The starting design is an antibody Fv modelled against the regulatory protein ArsR. All structures and binding outcomes here are computational predictions, and none has been checked by experiment.

Target sequence: MEQVNAILALAALAQSTRLETFRLLVRHEPDGLPAGDIARALAVPHNTMSTHLNILARAGLVSSERRSRLIVYRADVSRLRDLTLFLVQDCCGGNADLCAPLVEALNPCRSSEKVAP

Starting design: VH: EVQLVQSGAEVKKPGASVKVSCKASGYTFNLHLMHWVRQAPGQGLEWIGGIKPEFGNAKYRRKFQGRVTMTADTSTSTVYMELSSLRSEDTAVYYCTRLASSFFDYFLDYWGQGTLVTVSS VL: DVQVTQSPSSLSASVGDRVTITCRSSQSISYYYGGVDLSWYLHKPGKAPQLLIYGVSRRASGVPDRFSGSGSGTDFTLTISSLQPEDFATYYCLQDDLGTLTFGQGTKVEIK

Modelled complex:
Amino acid sequence: MEQVNAILALAALAQSTRLETFRLLVRHEPDGLPAGDIARALAVPHNTMSTHLNILARAGLVSSERRSRLIVYRADVSRLRDLTLFLVQDCCGGNADLCAPLVEALNPCRSSEKVAP
Amino acid sequence: EVQLVQSGAEVKKPGASVKVSCKASGYTFNLHLMHWVRQAPGQGLEWIGGIKPEFGNAKYRRKFQGRVTMTADTSTSTVYMELSSLRSEDTAVYYCTRLASSFFDYFLDYWGQGTLVTVSS
Amino acid sequence: DVQVTQSPSSLSASVGDRVTITCRSSQSISYYYGGVDLSWYLHKPGKAPQLLIYGVSRRASGVPDRFSGSGSGTDFTLTISSLQPEDFATYYCLQDDLGTLTFGQGTKVEIK
Repeated sequence: MEQVNAILALAALAQSTRLETFRLLVRHEPDGLPAGDIARALAVPHNTMSTHLNILARAGLVSSERRSRLIVYRADVSRLRDLTLFLVQDCCGGNADLCAPLVEALNPCRSSEKVAP
Repeated sequence: EVQLVQSGAEVKKPGASVKVSCKASGYTFNLHLMHWVRQAPGQGLEWIGGIKPEFGNAKYRRKFQGRVTMTADTSTSTVYMELSSLRSEDTAVYYCTRLASSFFDYFLDYWGQGTLVTVSS
Repeated sequence: DVQVTQSPSSLSASVGDRVTITCRSSQSISYYYGGVDLSWYLHKPGKAPQLLIYGVSRRASGVPDRFSGSGSGTDFTLTISSLQPEDFATYYCLQDDLGTLTFGQGTKVEIK
């Protein structure tokens, strides 16, 4: 992943509604959600939601597809993986003391662990 | 510490309106939906609706559509629920409650103390 | 609309008993990283409801180990392994369906 694309992805996620949207769409993989359902779930006005989805789409974090009569949005989980690898790539060449716990924590098969508030 | 403090008890006549307030503290007010839930005497918990304070956008249970209005004042971190055309069946304790998330799960983690609304002739 | 049905509507039990409450949803919702947005609440007269379990099976902070949640598909269970005096209350499940919240009817747990 090129640095310019990493910056665009980070900038797209640096807003509460866009962050919530991306996380909601990850939950709803592989089916995705129509924009109206996202807007209702997050209590966001439809025009505001459309603007945020466009920003996420331009950053490559979501995609849309026509499914029957609906336009359905999905999170691009591979873009998330590539961004994560970009952020930690320099740790992989050095001593593992800093990076090993982080790499272990990013395994999605372990995501069922309770997070205290 | 998160706290939700509600306005005091109200006594109303049928056909009137009531406006209950919920003042939030101890967290970033705009980042959490605020929901309203009531319990009538001898009944279960009933969801009324919720509001996103950042946008002032609200959603209501279909049963209450047209009779309820929720608003938020971000400068005072306060949410309001107004219920109009009151009937005796609207006699209940009304709670505000905060929507939170952990991982990908959503839940109601903090609740106001409740506001008793009594509708009687 | 999602319908959520609890059973039993009430039960009588003694301190130390194992109590099981079920919640049935009219819709099965599965998520990539978790189950269903289903949570359990305890409610005593004159007090605000209290979160017990979220994400089907995760205990909220400060909730004792005797409370556990389980289930999948449309059927979910709250279990109290050894009932304590403070556990006599009404219990509610809650399903969150894309921001639309539906409570079960409640299960009153009374002293035998």

Binder residues carry H: for the heavy chain or L: for the light chain, and unprefixed residues belong to the target. Numbering is sequential along each chain and follows no antibody scheme.

CDR-H2 lies along the target loop from Ala43 to Pro45. H:Phe55 rests against Thr17, Val44, Pro45 and Thr48, H:Asn57 hydrogen-bonds to the Ala43 backbone, and H:Lys52 forms a salt bridge with Glu20. CDR-H3 meets the helix bearing Arg23, Val26 and Arg27. In the light chain, L:Asp37 pairs with Arg27, L:Tyr31 leans on His28, and L:Leu98 sits against Leu33, Asp37 and Ala41.

## Variant 1: L:Tyr31 and L:Arg58

Changing L:tyrosine 31 to lysine and L:arginine 58 to asparagine sends computed binding down. In the reference (the best design so far), the CDR-L1 tyrosine lies against His28, while the CDR-L2 arginine only grazes Glu113. The variant cannot be placed reliably on the target. Losing the aromatic contact may matter, but the two effects cannot be separated.

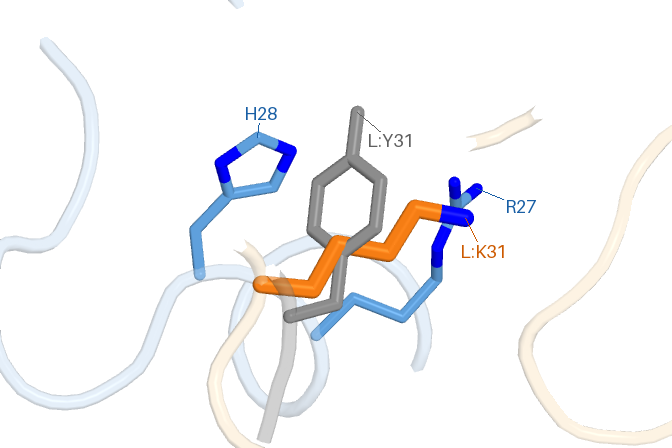
L:tyrosine 31 to lysine, with the old side chain in gray, the new one in orange, and target residues Arg27 and His28 in blue. In every panel, a dashed line is a polar contact in that particular model; the text counts only contacts that most of the models share.

## Variant 2: H:Asn57

With H:asparagine 57 to glycine, the Fv is predicted to bind more weakly. The asparagine touches Ala43 and Pro45, whereas the variant has no dependable binding geometry. Glycine probably costs side-chain packing and loosens CDR-H2.

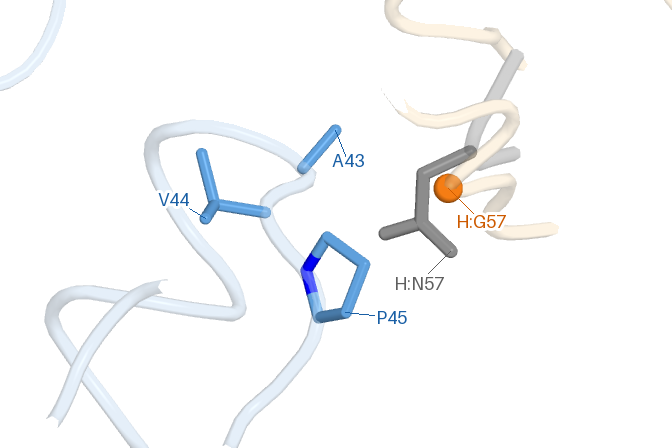
H:asparagine 57 to glycine, with Ala43, Val44 and Pro45.

## Variant 3: H:Lys52

The substitution of H:lysine 52 to tyrosine lowers computed binding. Lysine pairs with Glu20 and rests on Ala43, but the variant's placement is too uncertain to assign contacts. A bulky ring may fit poorly in this partly polar space.

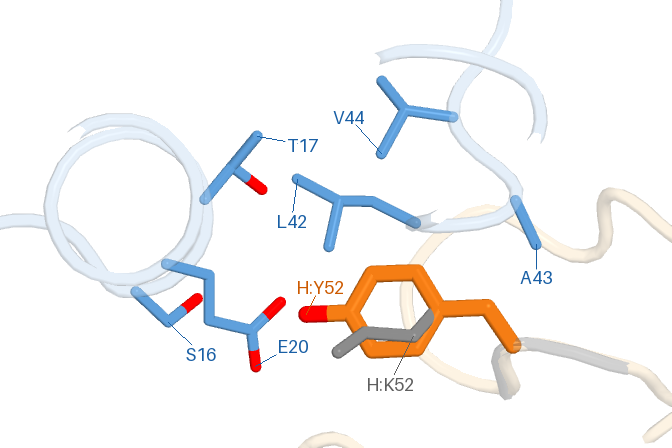
H:lysine 52 to tyrosine, overlaid on the reference pose near Glu20, Leu42 and Ala43.

## Variant 4: L:Ala60

Changing L:alanine 60 to tryptophan leaves computed binding about the same. Neither residue makes a lasting target contact from this CDR-L2 position, so the added ring seems to go unused. The starting design remains the reference.

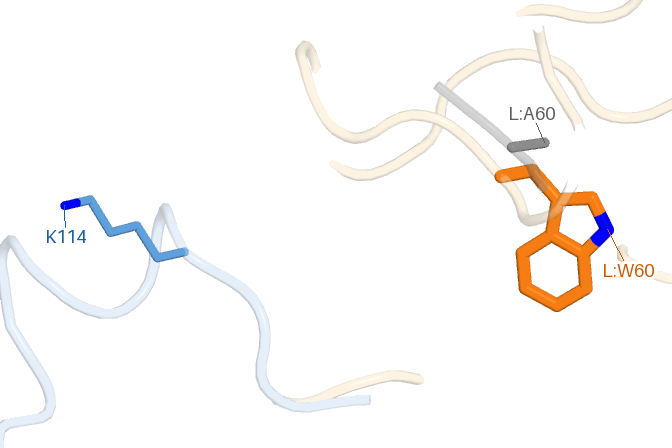
L:alanine 60 to tryptophan, with Lys114.

## Variant 5: H:Lys52 and L:Arg58

Computed binding goes down when H:lysine 52 to leucine is combined with L:arginine 58 to serine. No trustworthy pose emerges. Leucine cannot reproduce the salt bridge to Glu20 or offer a side-chain hydrogen bond, a plausible cause, though losing the arginine near Glu113 may contribute.

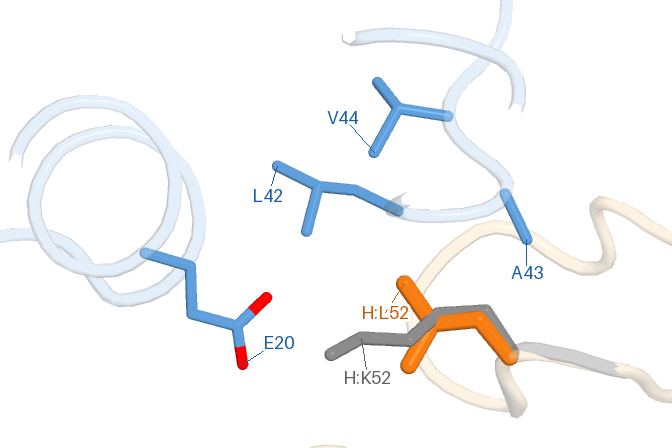
H:lysine 52 to leucine, overlaid on the reference pose near Glu20, Leu42 and Ala43.

## Variant 6: H:Asp105

With H:aspartate 105 to glycine, computed binding goes up, and this variant becomes the reference. The CDR-H3 aspartate has no stable partner, and glycine only brushes Arg27. The Fv shifts, bringing L:Tyr33 against Glu29. H:Phe103 and H:Phe104 lose their backbone hydrogen bonds to Arg23 and Arg27, and H:Phe104 leaves Val26. These contacts do not explain the gain, which may come from greater loop freedom or removal of an unpaired charge.

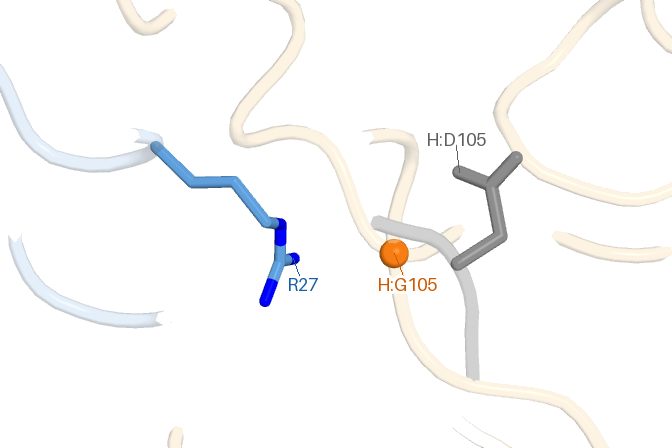
H:aspartate 105 to glycine, with Arg27.

## Variant 7: H:Lys52

The variant carrying H:lysine 52 to asparagine is predicted to bind more tightly and is carried forward. Asparagine gives up the salt bridge but stays against Ala43 and hydrogen-bonds to the backbone of Leu42 and Ala43. Glu20 gains hydrogen bonds from H:Ser101 and H:Tyr106, and the H:Ser102 backbone bonds to Arg27. A short polar side chain apparently suits the exposed backbone while leaving Glu20 to CDR-H3.

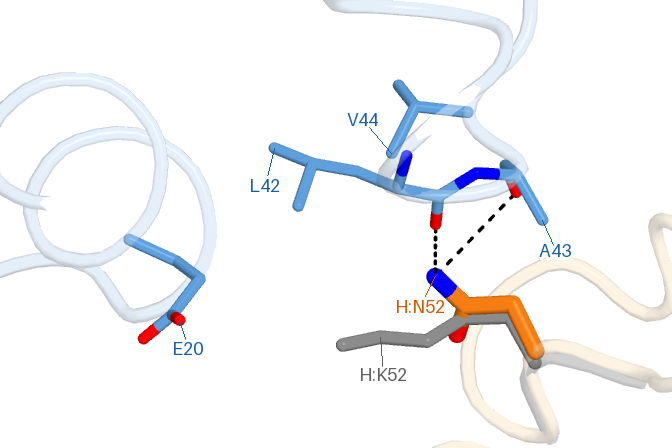
H:lysine 52 to asparagine, with Glu20, Leu42, Ala43 and Val44.

## Variant 8: H:Ser101

Changing H:serine 101 to proline brings computed binding down. Proline still touches Glu20 but lacks the hydroxyl to hydrogen-bond with it. The bonds from H:Ser102 and H:Tyr106 to Arg27 also disappear, as does a contact between H:Phe103 and Val26, suggesting that the rigid ring disturbs CDR-H3.

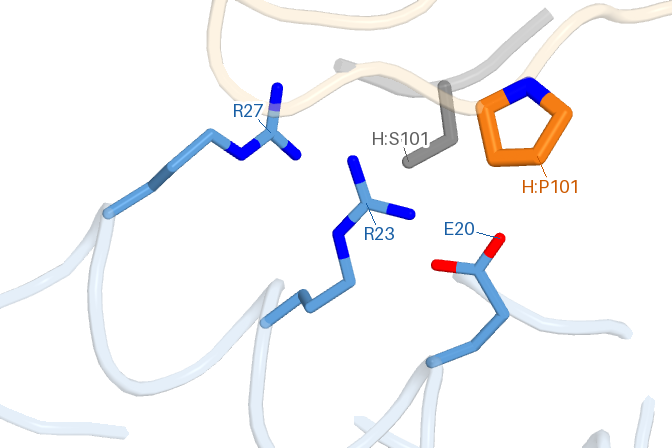
H:serine 101 to proline, with Glu20, Arg23 and Arg27.

## Variant 9: L:Ser30

Computed binding holds level with L:serine 30 to proline, so the reference stands. Serine has no consistent contact, and proline just grazes Asp31. Although the pose moves, this CDR-L1 position appears peripheral.

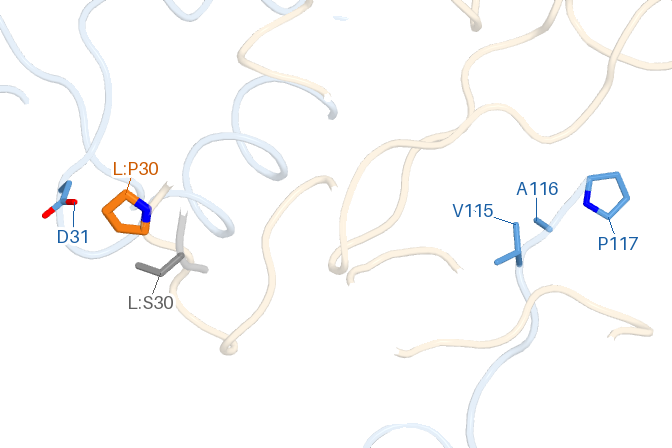
L:serine 30 to proline, with Asp31 and Val115 to Pro117.

## Variant 10: H:Asn57

The substitution of H:asparagine 57 to methionine makes little difference to computed binding and is not kept. In this reference, asparagine rests only on Ala43, while methionine also reaches Val44 and Pro45. H:Tyr106, however, loses its hydrogen bond and packing with Glu20, which may offset the wider coverage.

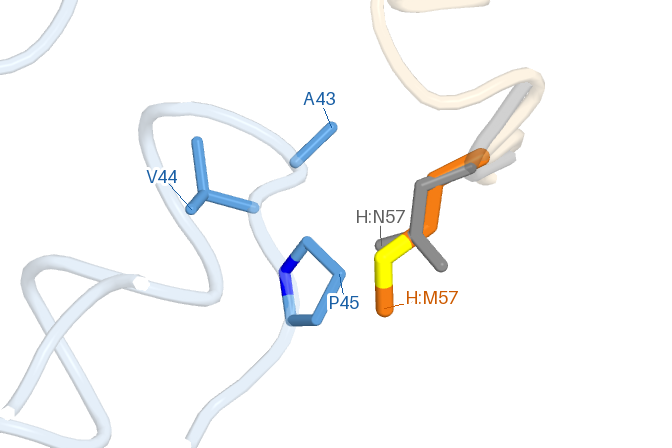
H:asparagine 57 to methionine, with Ala43, Val44 and Pro45.

## Variant 11: H:Phe104 and H:Tyr106

Together, H:phenylalanine 104 to valine and H:tyrosine 106 to proline leave computed binding essentially unchanged, and neither is retained. Both phenylalanine and valine merely skim the target. The tyrosine hydrogen-bonds to Glu20 and Arg27 and lies against Leu24, whereas proline hardly reaches Arg27. The Fv repositions and H:Phe103 settles against Phe22 and Arg23, possibly compensating.

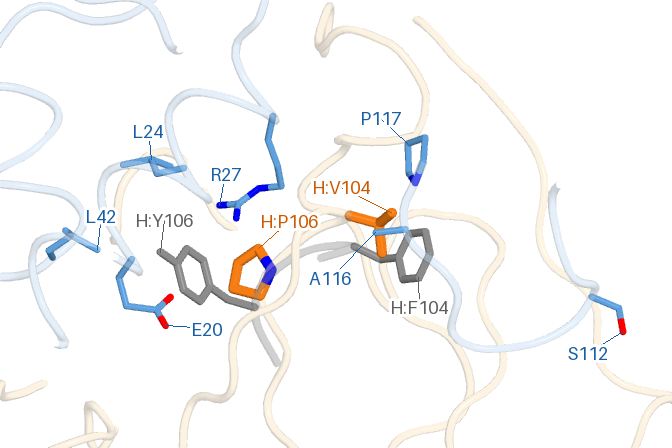
H:tyrosine 106 to proline and H:phenylalanine 104 to valine, with Glu20, Leu24 and Arg27.

## Variant 12: H:Phe55 and L:Ser30

Combining H:phenylalanine 55 to tyrosine with L:serine 30 to lysine raises computed binding, and both enter the reference. Tyrosine keeps the ring contacts with Val44, Pro45 and Thr48 and adds hydrogen bonds to Thr17 and His52. As the pose adjusts, H:Asn52 loses its bond to Ala43 and H:Phe103 leaves Val26. Neither L:Ser30 nor L:Lys30 holds a target contact, so the new hydroxyl is the likelier cause, though no variant isolates it.

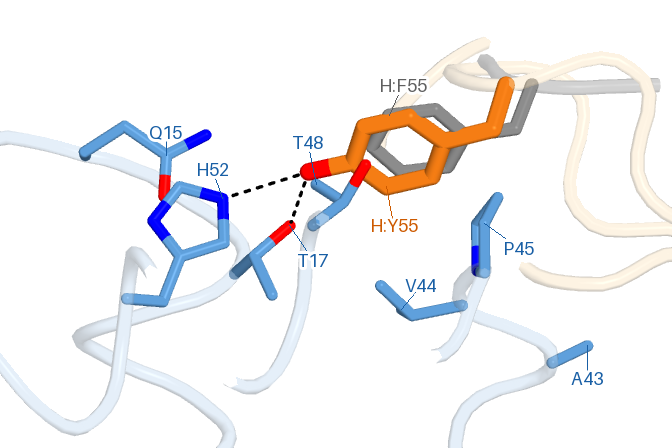
H:phenylalanine 55 to tyrosine, with Thr17, Val44, Pro45, Thr48 and His52.

## Variant 13: H:Asn57

On the updated reference, H:asparagine 57 to methionine again leaves computed binding level. Here asparagine bonds to the Ala43 backbone and touches Ala43 and Pro45. Methionine trades that bond for contact with Val44, while H:Asn52 regains its own bond to Ala43, perhaps covering the loss.

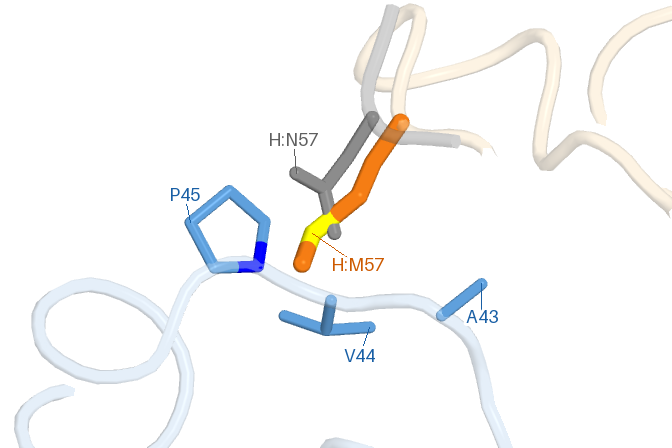
H:asparagine 57 to methionine, beside Ala43, Val44 and Pro45.

## Variant 14: H:Asn57

With H:asparagine 57 to valine, the Fv is predicted to bind about as tightly as the reference. Valine keeps the contacts with Ala43 and Pro45 without the hydrogen bond. H:Asn52 again bonds to Ala43, and H:Phe103 returns to Val26. A small hydrophobic side chain seems sufficient.

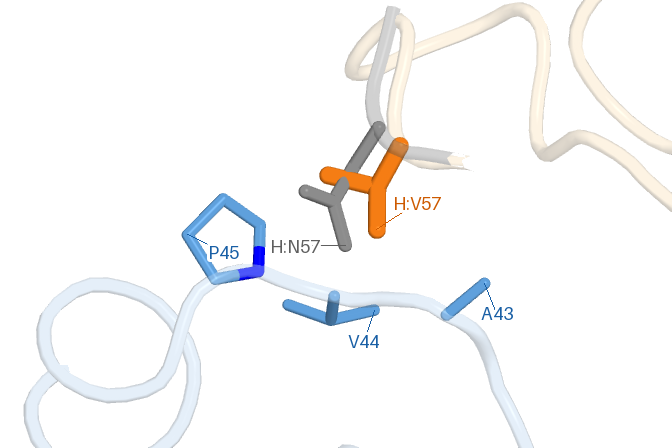
H:asparagine 57 to valine, beside Ala43, Val44 and Pro45.

## Variant 15: H:Asn57

Changing H:asparagine 57 to leucine has no clear effect on computed binding, so asparagine stays. Leucine covers Ala43, Val44 and Pro45, the Ala43 hydrogen bond passes to H:Asn52, and L:Leu98 gains packing against Arg40. The extra hydrophobic contact appears to bring no net benefit.

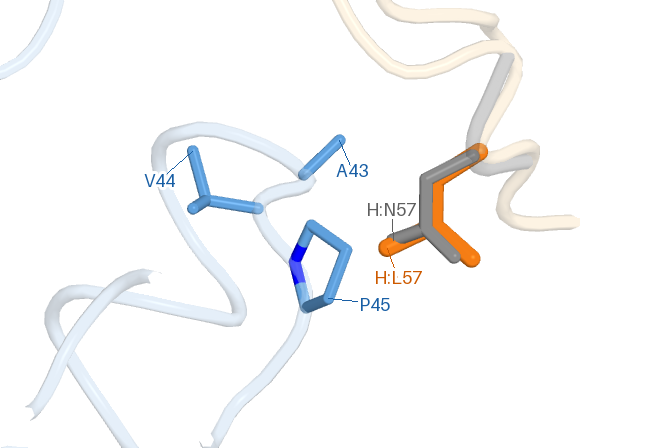
H:asparagine 57 to leucine, beside Ala43, Val44 and Pro45.

## The best design and what the predictions favor

Variant 12 is the best overall, with a confidently modelled interface and computed binding far above that of the start. It differs from the start by H:Asn52, H:Tyr55, H:Gly105 and L:Lys30.

Final design: VH: EVQLVQSGAEVKKPGASVKVSCKASGYTFNLHLMHWVRQAPGQGLEWIGGINPEYGNAKYRRKFQGRVTMTADTSTSTVYMELSSLRSEDTAVYYCTRLASSFFGYFLDYWGQGTLVTVSS VL: DVQVTQSPSSLSASVGDRVTITCRSSQSIKYYYGGVDLSWYLHKPGKAPQLLIYGVSRRASGVPDRFSGSGSGTDFTLTISSLQPEDFATYYCLQDDLGTLTFGQGTKVEIK

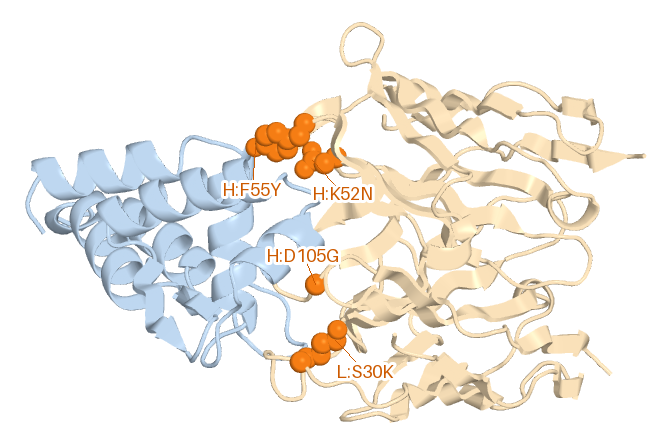
The final complex, with the target in pale blue, the binder in pale orange, and side chains that differ from the start as orange spheres.

The predictions favor a binder that grips the stretch from Leu42 to Pro45 with CDR-H2. That means a short polar side chain at H:52 for the target backbone, and an aromatic ring at H:55, probably best with a hydroxyl for Thr17 and His52. H:57 needs a side chain that covers Ala43 and Pro45, with asparagine, methionine, valine and leucine serving about equally.

In CDR-H3, the models favor glycine over aspartate at H:105 and a small hydrogen-bond donor at H:101 for Glu20. H:Tyr106 spans Glu20, Leu24 and Arg27, though its replacement is tolerated alongside H:Val104. The interface also includes H:Leu33 against Leu42 and Ala43, L:Tyr33 against Asp31, and L:Leu98, which adds backbone bonds to Arg40 and Ala41 to its packing. No variant tests those three positions.

The predictions argue against tyrosine and probably leucine at H:52, glycine at H:57, proline at H:101, and the pairing of L:Lys31 with L:Asn58. Single substitutions at the outlying L:30 and L:60 bring no predicted gain.